# Substitutions in a minibinder against a lipocalin-like protein

The target is a lipocalin-like domain-containing protein from Bacteroidota.

Target sequence: MKKLGLILWLFFAFFESLMAQTTFVDTCLGNWEGTMYIYSRGVLKDSLPVKLTVKKMTAADAWMWKMEYLSPQMPMVKDYILRLKDASKGHYITDEGGGIELMDYLFENKLYCVFETSGVILTSTYELRGKELIFEVTSGKKQGVDNQPVTNYSVDNLQRVVFKKVE

Starting minibinder sequence: SVYVIITDSDGNRLVVEVDLPDHDFTATATFDGNIVTVTFTTKNGETQKLRVDLPDADIKNVEAEPMFDPDGKVQFVYVTIEEN

The two are predicted to dock like this:
């Protein structure tokens, strides 16, 4: 009985590991719509409709990650490519074009990216929660005093979308 | 193009399209009387300015806040005016 129970446990553990290969990105496949809300230091500044299209590319382990900002004055399109770098580490790469590649890490159902440009720290996250995909961009400049033992960047700007999948 | 969205204390909006060759910039705003100046500064330190005359405004403060896309580029700049 112990040998049979151990064999069944190992088979079950192996099967659960195979089930865990269903990726975050496979769940993101499709078309998503939502409203982006833009805040600065707690104040709502604007909102606009947005669309996200996630589509598998011919190249293995690559996905089109197309964001459309439906501004009435100027519609804007961001054609990103997400690539899987190392599944065992949840490591992805966002290819923004123009020679910029950003490292992303997946933790459970949330994909994180943080980078700095022009003295601003940006954080970009995509989180699956039930039937929703939550997209956030945070930004902030260096704050606090010089020569302290830490460098402080606080989130003073937030862009947030609750995407719902559409057919 | 970059869109500058100027909002007064009553929520009225003025949208100004600025033709900038580079979307990798920071933005600040200053005022002198009723003239608002938005300064765009590239990574190289080069500047470009937008001046907007707001003759009916009683300006106390102005602030420019660029909206950074996930790629760190700017398409919108929100300018908020506080009035007396």
């Amino acid at each position: 009985m112990k040998k049979l129970g151990l064999i069944l446990w190992l088979f079950f553990a192996f099967f659960e590991s195979l089930m865990a290969q269903t990726t975050f990105v496979d769940t993101c496949l499709g078309n998503w719509e939502g409203t982006m809300y833009i805040y600065s230091r707690g104040v709502l500044k604007d909102s606009l409709p947005v669309k996200l299209t996630v589509k598998k590319m011919t190249a293995a382990d690559a996905w089109m990650w197309k964001m459309e900002y439906l501004s009435p004055q100027m519609p804007m399109v961001k054609d990103y490519i997400l690539r899987l770098k190392d599944a065992s580490k949840g490591h992805y790469i966002t290819d923004e074009g123009g020679g910029i590649e950003l490292m992303d890490y997946l933790f459970e159902n949330k994909l994180y990216c943080v980078f700095e440009t022009s003295g601003v720290i940006l954080t970009s996250t995509y989180e699956l929660r039930g039937k929703e995909l939550i997209f956030e961009v945070t930004s902030g400049k260096k704050q606090g005093v010089d020569n302290q033992p830490v460098t402080n960047y606080s989130v003073d700007n937030l862009q947030r979308v609750v995407f719902k999948k559409v057919e | 193009s970059v869109y500058v969205i100027i909002t007064d204390s009553d929520g009225n909006r003025l949208v100004v399209e600025v033709d900038l060759p580079d979307h990798d910039f920071t933005a600040t705003a200053t005022f002198d009387g009723n003239i608002v100046t938005v300064t765009f500064t590239t990574k190289n330190g080069e500047t470009q300015k937008l001046r907007v005359d707001l003759p009916d405004a009683d300006i106390k403060n102005v602030e420019a806040e660029p909206m950074f896309d996930p790629d760190g580029k700017v398409q919108f700049v929100y300018v908020t005016i506080e009035e007396n």

Every structure and effect on binding described here comes from computational prediction, not from the laboratory.

1. What does T26H do in the binder's third strand? Computed binding stays about level. Thr26 only grazes the target's Ser118, and histidine makes an equally marginal contact with the target's Lys141, while the binder's Asp24 picks up a hydrogen bond to Ser118. This position seems too peripheral for the exchange to matter, and the starting sequence remains the best design so far.

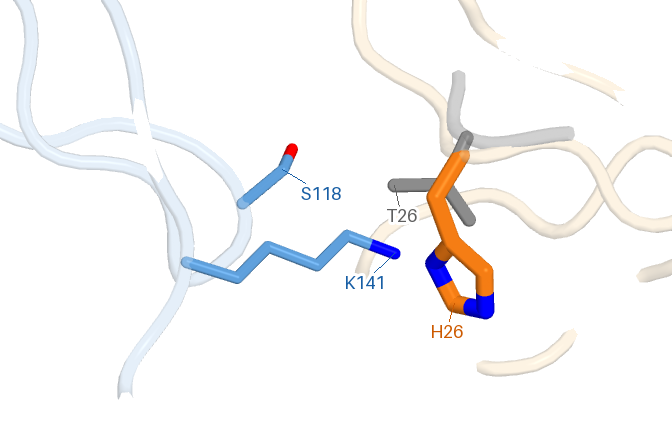
T26H is shown with the target's Ser118 and Lys141, with the old side chain in gray, the new one in orange and target residues in blue. Only one of the repeated predictions is pictured each time, with dashes for its possible hydrogen bonds; the text goes by what most predictions agree on, which may be fewer bonds.

2. How does the binder respond to F25G, which removes a ring from the adjoining loop? Predicted affinity hardly moves. Phe25 has no consistent contact with the target, and glycine just brushes the target's Ser118. Elsewhere, the binder's Tyr3 and Asp24 gain contacts while its Met67 and Asp69 lose some packing, so the changes may roughly cancel. The substitution is not kept.

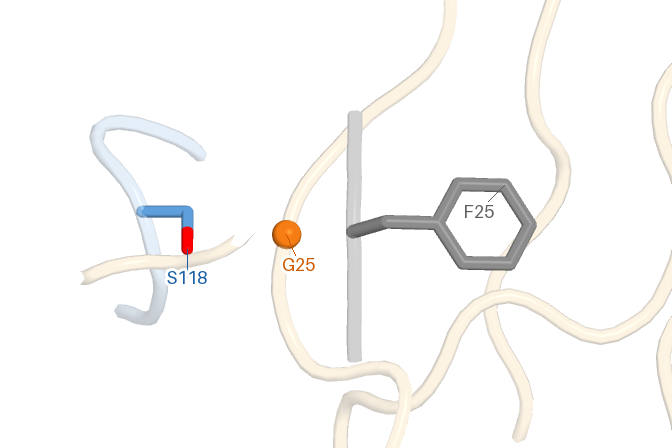
F25G is shown with the target's Ser118.

3. What happens when K73E, in a binder loop, is paired with Y78Q in the seventh strand? The candidate underperforms in silico and is set aside. The binder's Lys73 only skims the target's Lys78, whereas its Tyr78 rests against the target's Ile38 and Asp46 and hydrogen-bonds to the latter. The new complex cannot be modelled reliably, so its contacts are unknown. Losing the ring is a plausible cause, but the charge reversal may also contribute.

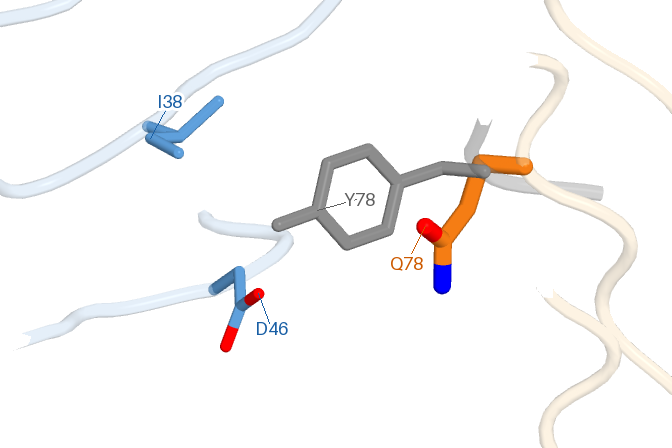
Y78Q is shown with the target's Ile38 and Asp46.

4. What comes of E65K, a charge reversal in the binder's sixth strand? Predicted affinity falls sharply. Glu65 accepts a hydrogen bond from the target's Ser40 and forms salt bridges with its Arg41 and Lys45. With lysine there, no dependable bound arrangement emerges. The likely reason is that a positive side chain now faces a positive patch, replacing attraction with repulsion. Glu65 stays.

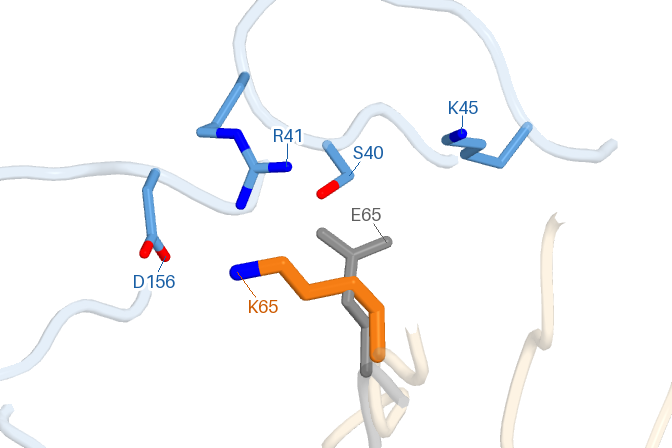
E65K is shown with the target's Ser40, Arg41, Lys45 and Asp156.

5. How does P70Y play out in the loop between the binder's sixth and seventh strands? The predicted effect is roughly neutral. Pro70 lies against the target's Tyr80 and Phe135, and tyrosine keeps these partners while also reaching the target's Met67, Lys78 and Val137. Other contacts shift both ways, with the binder's Phe68, for example, losing its packing against the target's Leu122. The pocket apparently has room for a ring, but filling it brings no net gain, and proline is retained.

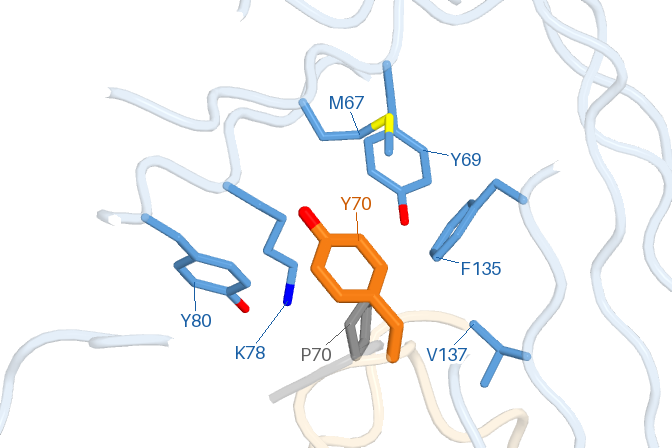
P70Y is shown with the target's Met67, Tyr69, Lys78, Tyr80, Phe135 and Val137.

6. What does Y78K do in the binder's seventh strand? The candidate is predicted to bind far more weakly and is dropped. No trustworthy pose is found, but this single substitution shows that the position matters. Lysine could in principle pair with the target's Asp46, yet it lacks the flat face that tyrosine lays against Ile38 and Asp46. The site probably depends on that shape together with the hydroxyl's hydrogen bond.

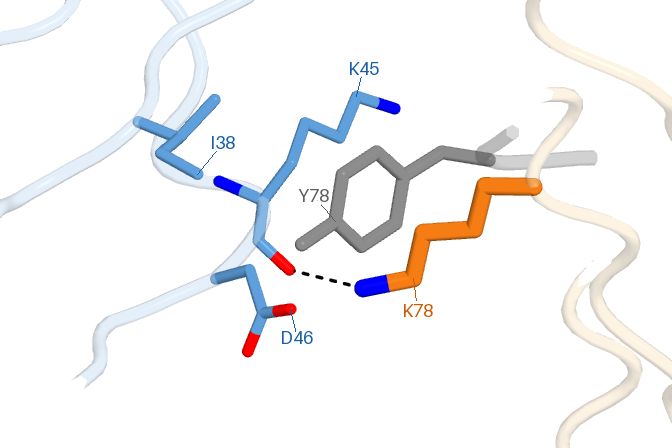
Y78K is shown with the target's Ile38, Lys45 and Asp46.

7. Where does combining Y3K in the binder's first strand with Q75G in a loop lead? Computed binding goes down. Tyr3 lies against the target's Met74 and hydrogen-bonds to the backbone of its Gln73, while lysine touches both but loses the bond. Glycine gives up the packing of the binder's Gln75 against the target's Met76. Both substitutions loosen the hold on the same stretch of target, so the blame cannot be divided, and neither is kept.

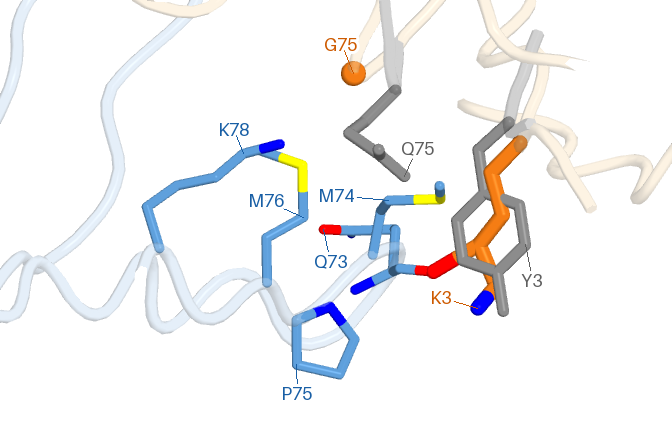
Y3K and Q75G are shown with the target's Gln73, Met74, Pro75, Met76 and Lys78.

8. What is the effect of T80Y in the binder's seventh strand? Predicted affinity is essentially unchanged. Thr80 hydrogen-bonds to the target's Lys45, and the tyrosine leans against that lysine instead. The binder's Glu65 loses its salt bridge to Lys45, and its Lys43 loses a hydrogen bond to the target's Thr117. The new packing may offset these polar losses, but it offers no advantage, so threonine stays.

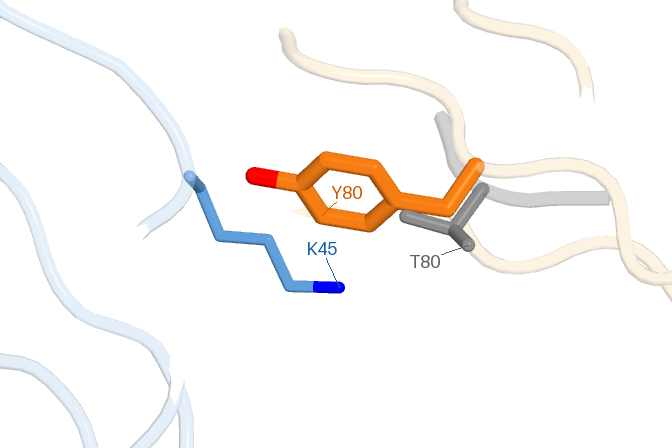
T80Y is shown with the target's Lys45.

9. What follows from I5V in the binder's first strand together with Q75S in a loop? This candidate outperforms the start in silico by a wide margin. Ile5 has only a glancing contact with the target's Asp46, whereas valine settles against its Met74. Serine preserves the contact that Gln75 makes with the target's Met76. The binder's Tyr3 now packs against the target's Pro75 and hydrogen-bonds to its backbone, and the binder's Phe76 reaches the target's Tyr69. Smaller side chains may let these largely nonpolar surfaces nest more closely, though neither substitution can be credited alone. Both are carried forward in the new best design so far.

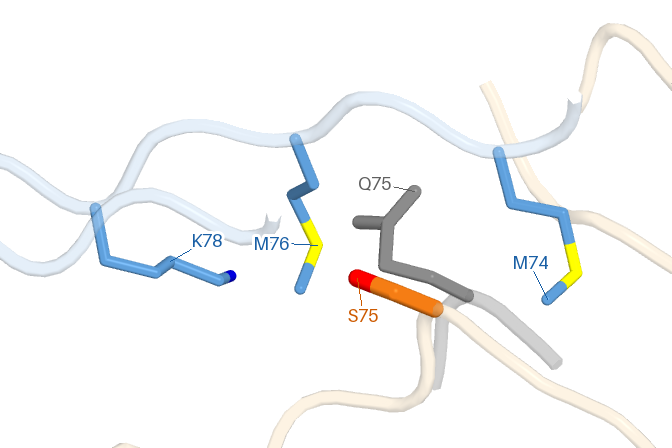
Q75S is shown with the target's Met74, Met76 and Lys78.

10. What does S1E change at the binder's amino terminus? Computed binding holds steady against the best design so far. Neither serine nor glutamate makes lasting contact with the target, so the added charge has no evident partner. The binder's Met67 loses its packing against the target's Gln159, apparently at little cost. The substitution is left behind.

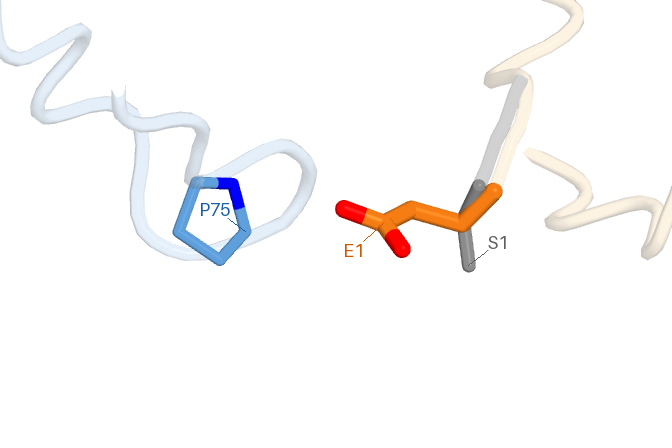
S1E is shown with the target's Pro75.

11. How does the binder fare with Y3K and Y78K, in its first and seventh strands? The predicted effect is strongly negative, and the complex cannot be placed with confidence. The pair removes the ring that sits against the target's Met74 and Pro75 and the one that covers its Ile38 and Asp46, along with their hydrogen bonds. Y78K alone is very damaging in the starting design, so this result says little about Y3K. Both tyrosines stay.

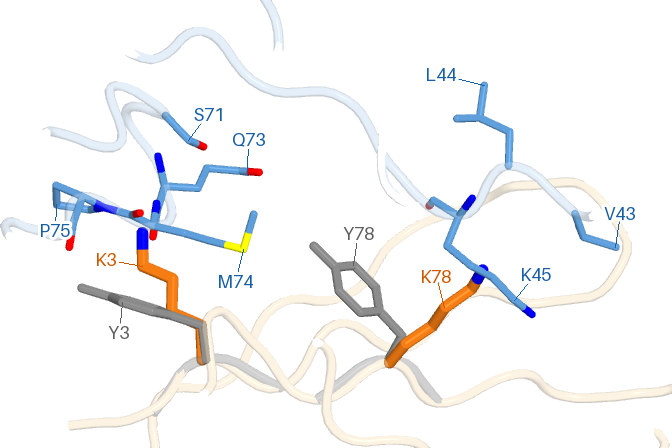
Y78K and Y3K are laid onto the earlier design's pose, with target residues including Val43, Lys45, Gln73, Met74 and Pro75.

12. What about P70V and D71E, neighbours in a binder loop? The candidate is predicted to bind more weakly. Valine keeps proline's contacts with the target's Phe135 and Val137 but trades Tyr80 for Lys78. Glutamate preserves Asp71's salt bridge to the target's Lys78 and hydrogen bond to its Tyr80. Farther away, the binder's Glu63 loses its salt bridge to the target's Arg41, and its Met67 leaves the target's Ile38. A longer acid or a less constrained backbone may shift how the binder sits, but the two cannot be separated. The pair is discarded.

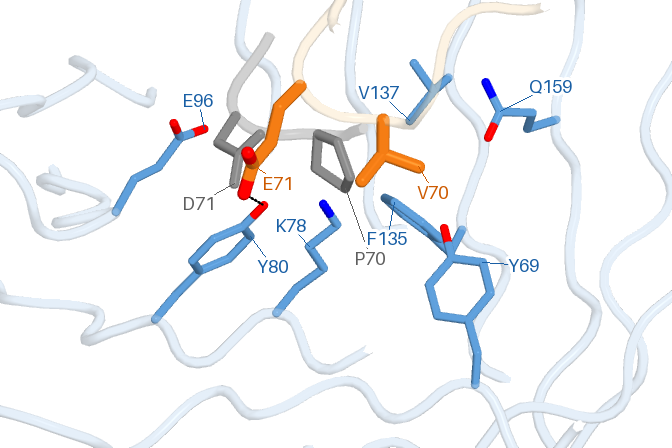
P70V and D71E are shown with target residues including Lys78, Tyr80, Glu96, Phe135 and Val137.

13. What results from D71Q in that loop with Y78V in the binder's seventh strand? Computed binding goes down steeply, and no reliable pose remains. Glutamine lacks the charge for Asp71's salt bridge to the target's Lys78. Valine is hydrophobic, but it is much shorter than tyrosine and cannot hydrogen-bond through its side chain to the target's Asp46. Either loss could account for the result, and neither substitution is adopted.

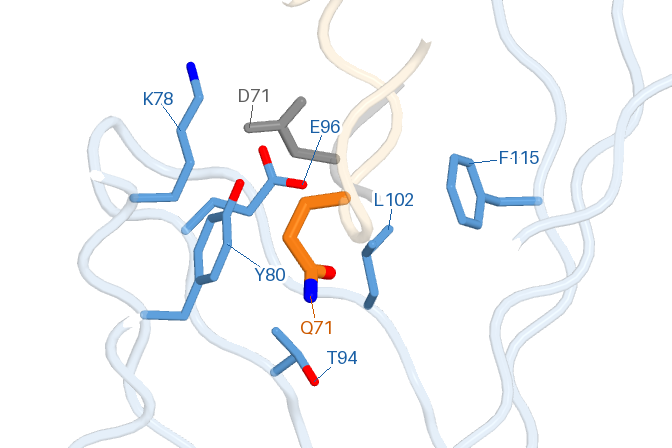
D71Q is shown with target residues including Lys78, Tyr80 and Glu96.

14. How do D24N and P70T, in separate binder loops, act together? Predicted affinity falls. Asp24 lightly touches the target's Thr117 and Ser118, and asparagine brushes only Thr117. Threonine stays against the target's Phe135 and Val137, but hydrogen-bonds to its Tyr80 where proline packs against it. This pocket may prefer a ring, proline's or tyrosine's, to a small branched side chain, although valine and threonine each come with another substitution. The best design so far is unchanged.

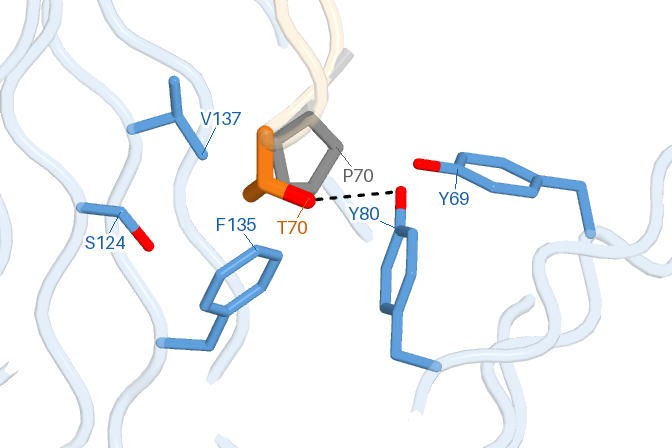
P70T is shown with target residues including Tyr80, Phe135 and Val137.

15. What does D71H do in the loop following the binder's sixth strand? The candidate underperforms severely in silico and is not kept. Histidine packs against the target's Tyr80, Thr94 and Glu96, but loses aspartate's hydrogen bond to Tyr80 and salt bridge to Lys78. The binder's Asp69 also lets go of that lysine, and a new salt bridge to it from the binder's Asp22 evidently does not compensate. Although Asp71 lies near the like-charged Glu96, its short, acidic side chain seems worth that cost.

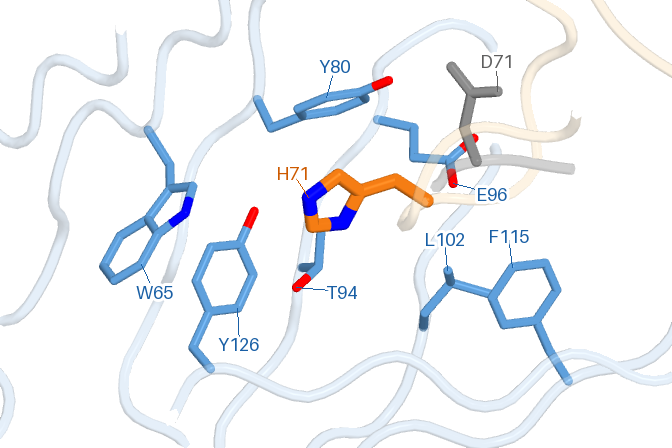
D71H is shown with target residues including Tyr80, Thr94, Glu96, Leu102 and Phe115.

16. What does the loop substitution F25G do in a binder that now carries Val5 and Ser75? The predicted effect is positive. As before, Phe25 has no stable target contact and glycine only grazes the target's Ser118, so local contacts do not explain the gain. Elsewhere, the binder's Phe68 gains packing against the target's Thr117, and its Lys73 forms a salt bridge with the target's Glu96. Glycine may permit a small adjustment that pays off only in this background, since it is neutral in the starting design. It joins the best design so far.

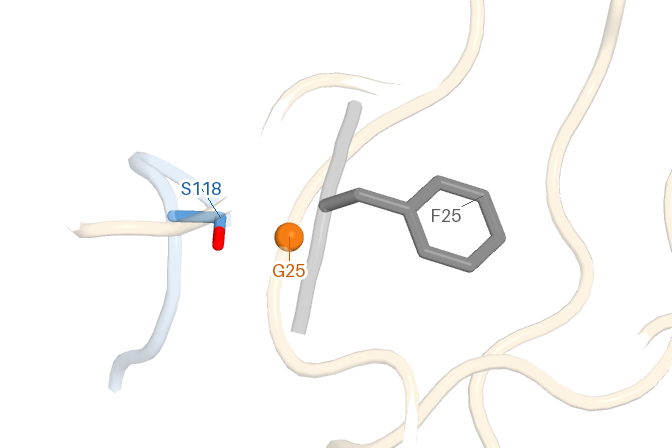
F25G is shown with the target's Ser118.

17. What happens with G72R in a binder loop alongside Y78K in the seventh strand? Predicted affinity falls a long way, and the bound arrangement is uncertain. Gly72 sits just within reach of the target's Phe115 and Thr117, where arginine might be crowded. However, Y78K again removes the ring from the target's Ile38 and Asp46, which could explain the whole loss. Neither substitution is kept.

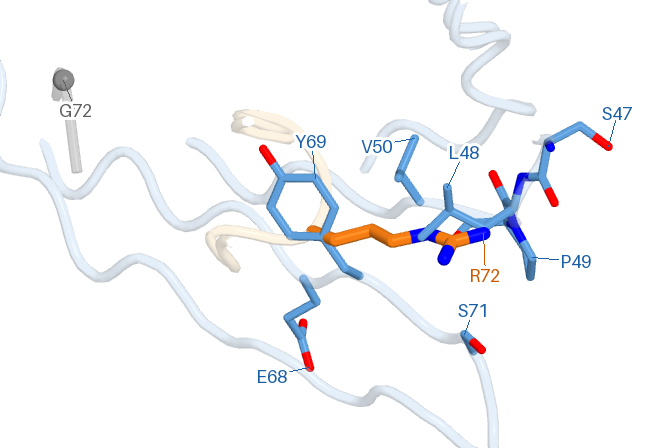
G72R is laid onto the earlier design's pose, with target residues including Leu48, Pro49, Val50, Glu68 and Tyr69.

The best design overall is candidate 16, carrying I5V, F25G and Q75S. It has a confidently modelled interface and is predicted to bind far more tightly than the start.

Final sequence: SVYVVITDSDGNRLVVEVDLPDHDGTATATFDGNIVTVTFTTKNGETQKLRVDLPDADIKNVEAEPMFDPDGKVSFVYVTIEEN

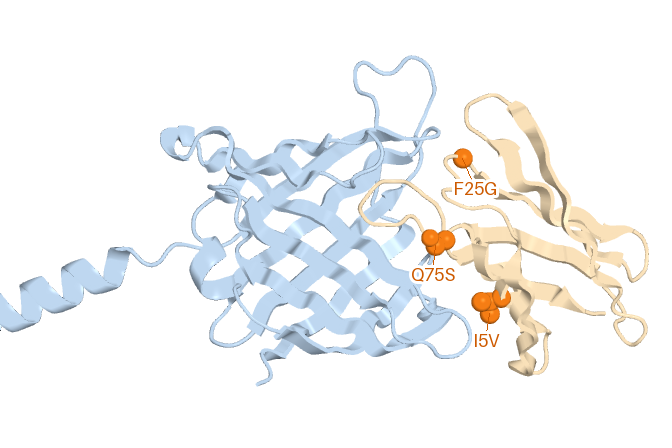
The whole final complex is shown with the target in pale blue, the binder in pale orange and the side chains that differ from the start as orange spheres.

What does this target want from a binder? The predictions favor Glu65 facing the target's Ser40, Arg41 and Lys45, Tyr78 covering the target's Ile38 and Asp46, and the short acid Asp71 meeting the target's Lys78 and Tyr80. Around these, the binder's Met67, Phe68 and Pro70 supply nonpolar packing against target residues including Ile38, Leu122 and Phe135, and position 70 also tolerates tyrosine.

Along the target's Met74, Pro75 and Met76, the predictions favor keeping the binder's Tyr3 and pairing the compact Val5 and Ser75, with Gly25 helping once that pair is present. They argue against lysine at binder positions 65 and 78 and histidine at 71 and, less conclusively, against any other replacement tried for Tyr78 or Asp71 and against small branched residues at 70. The substitutions tried at binder positions 1, 26 and 80 bring no predicted benefit.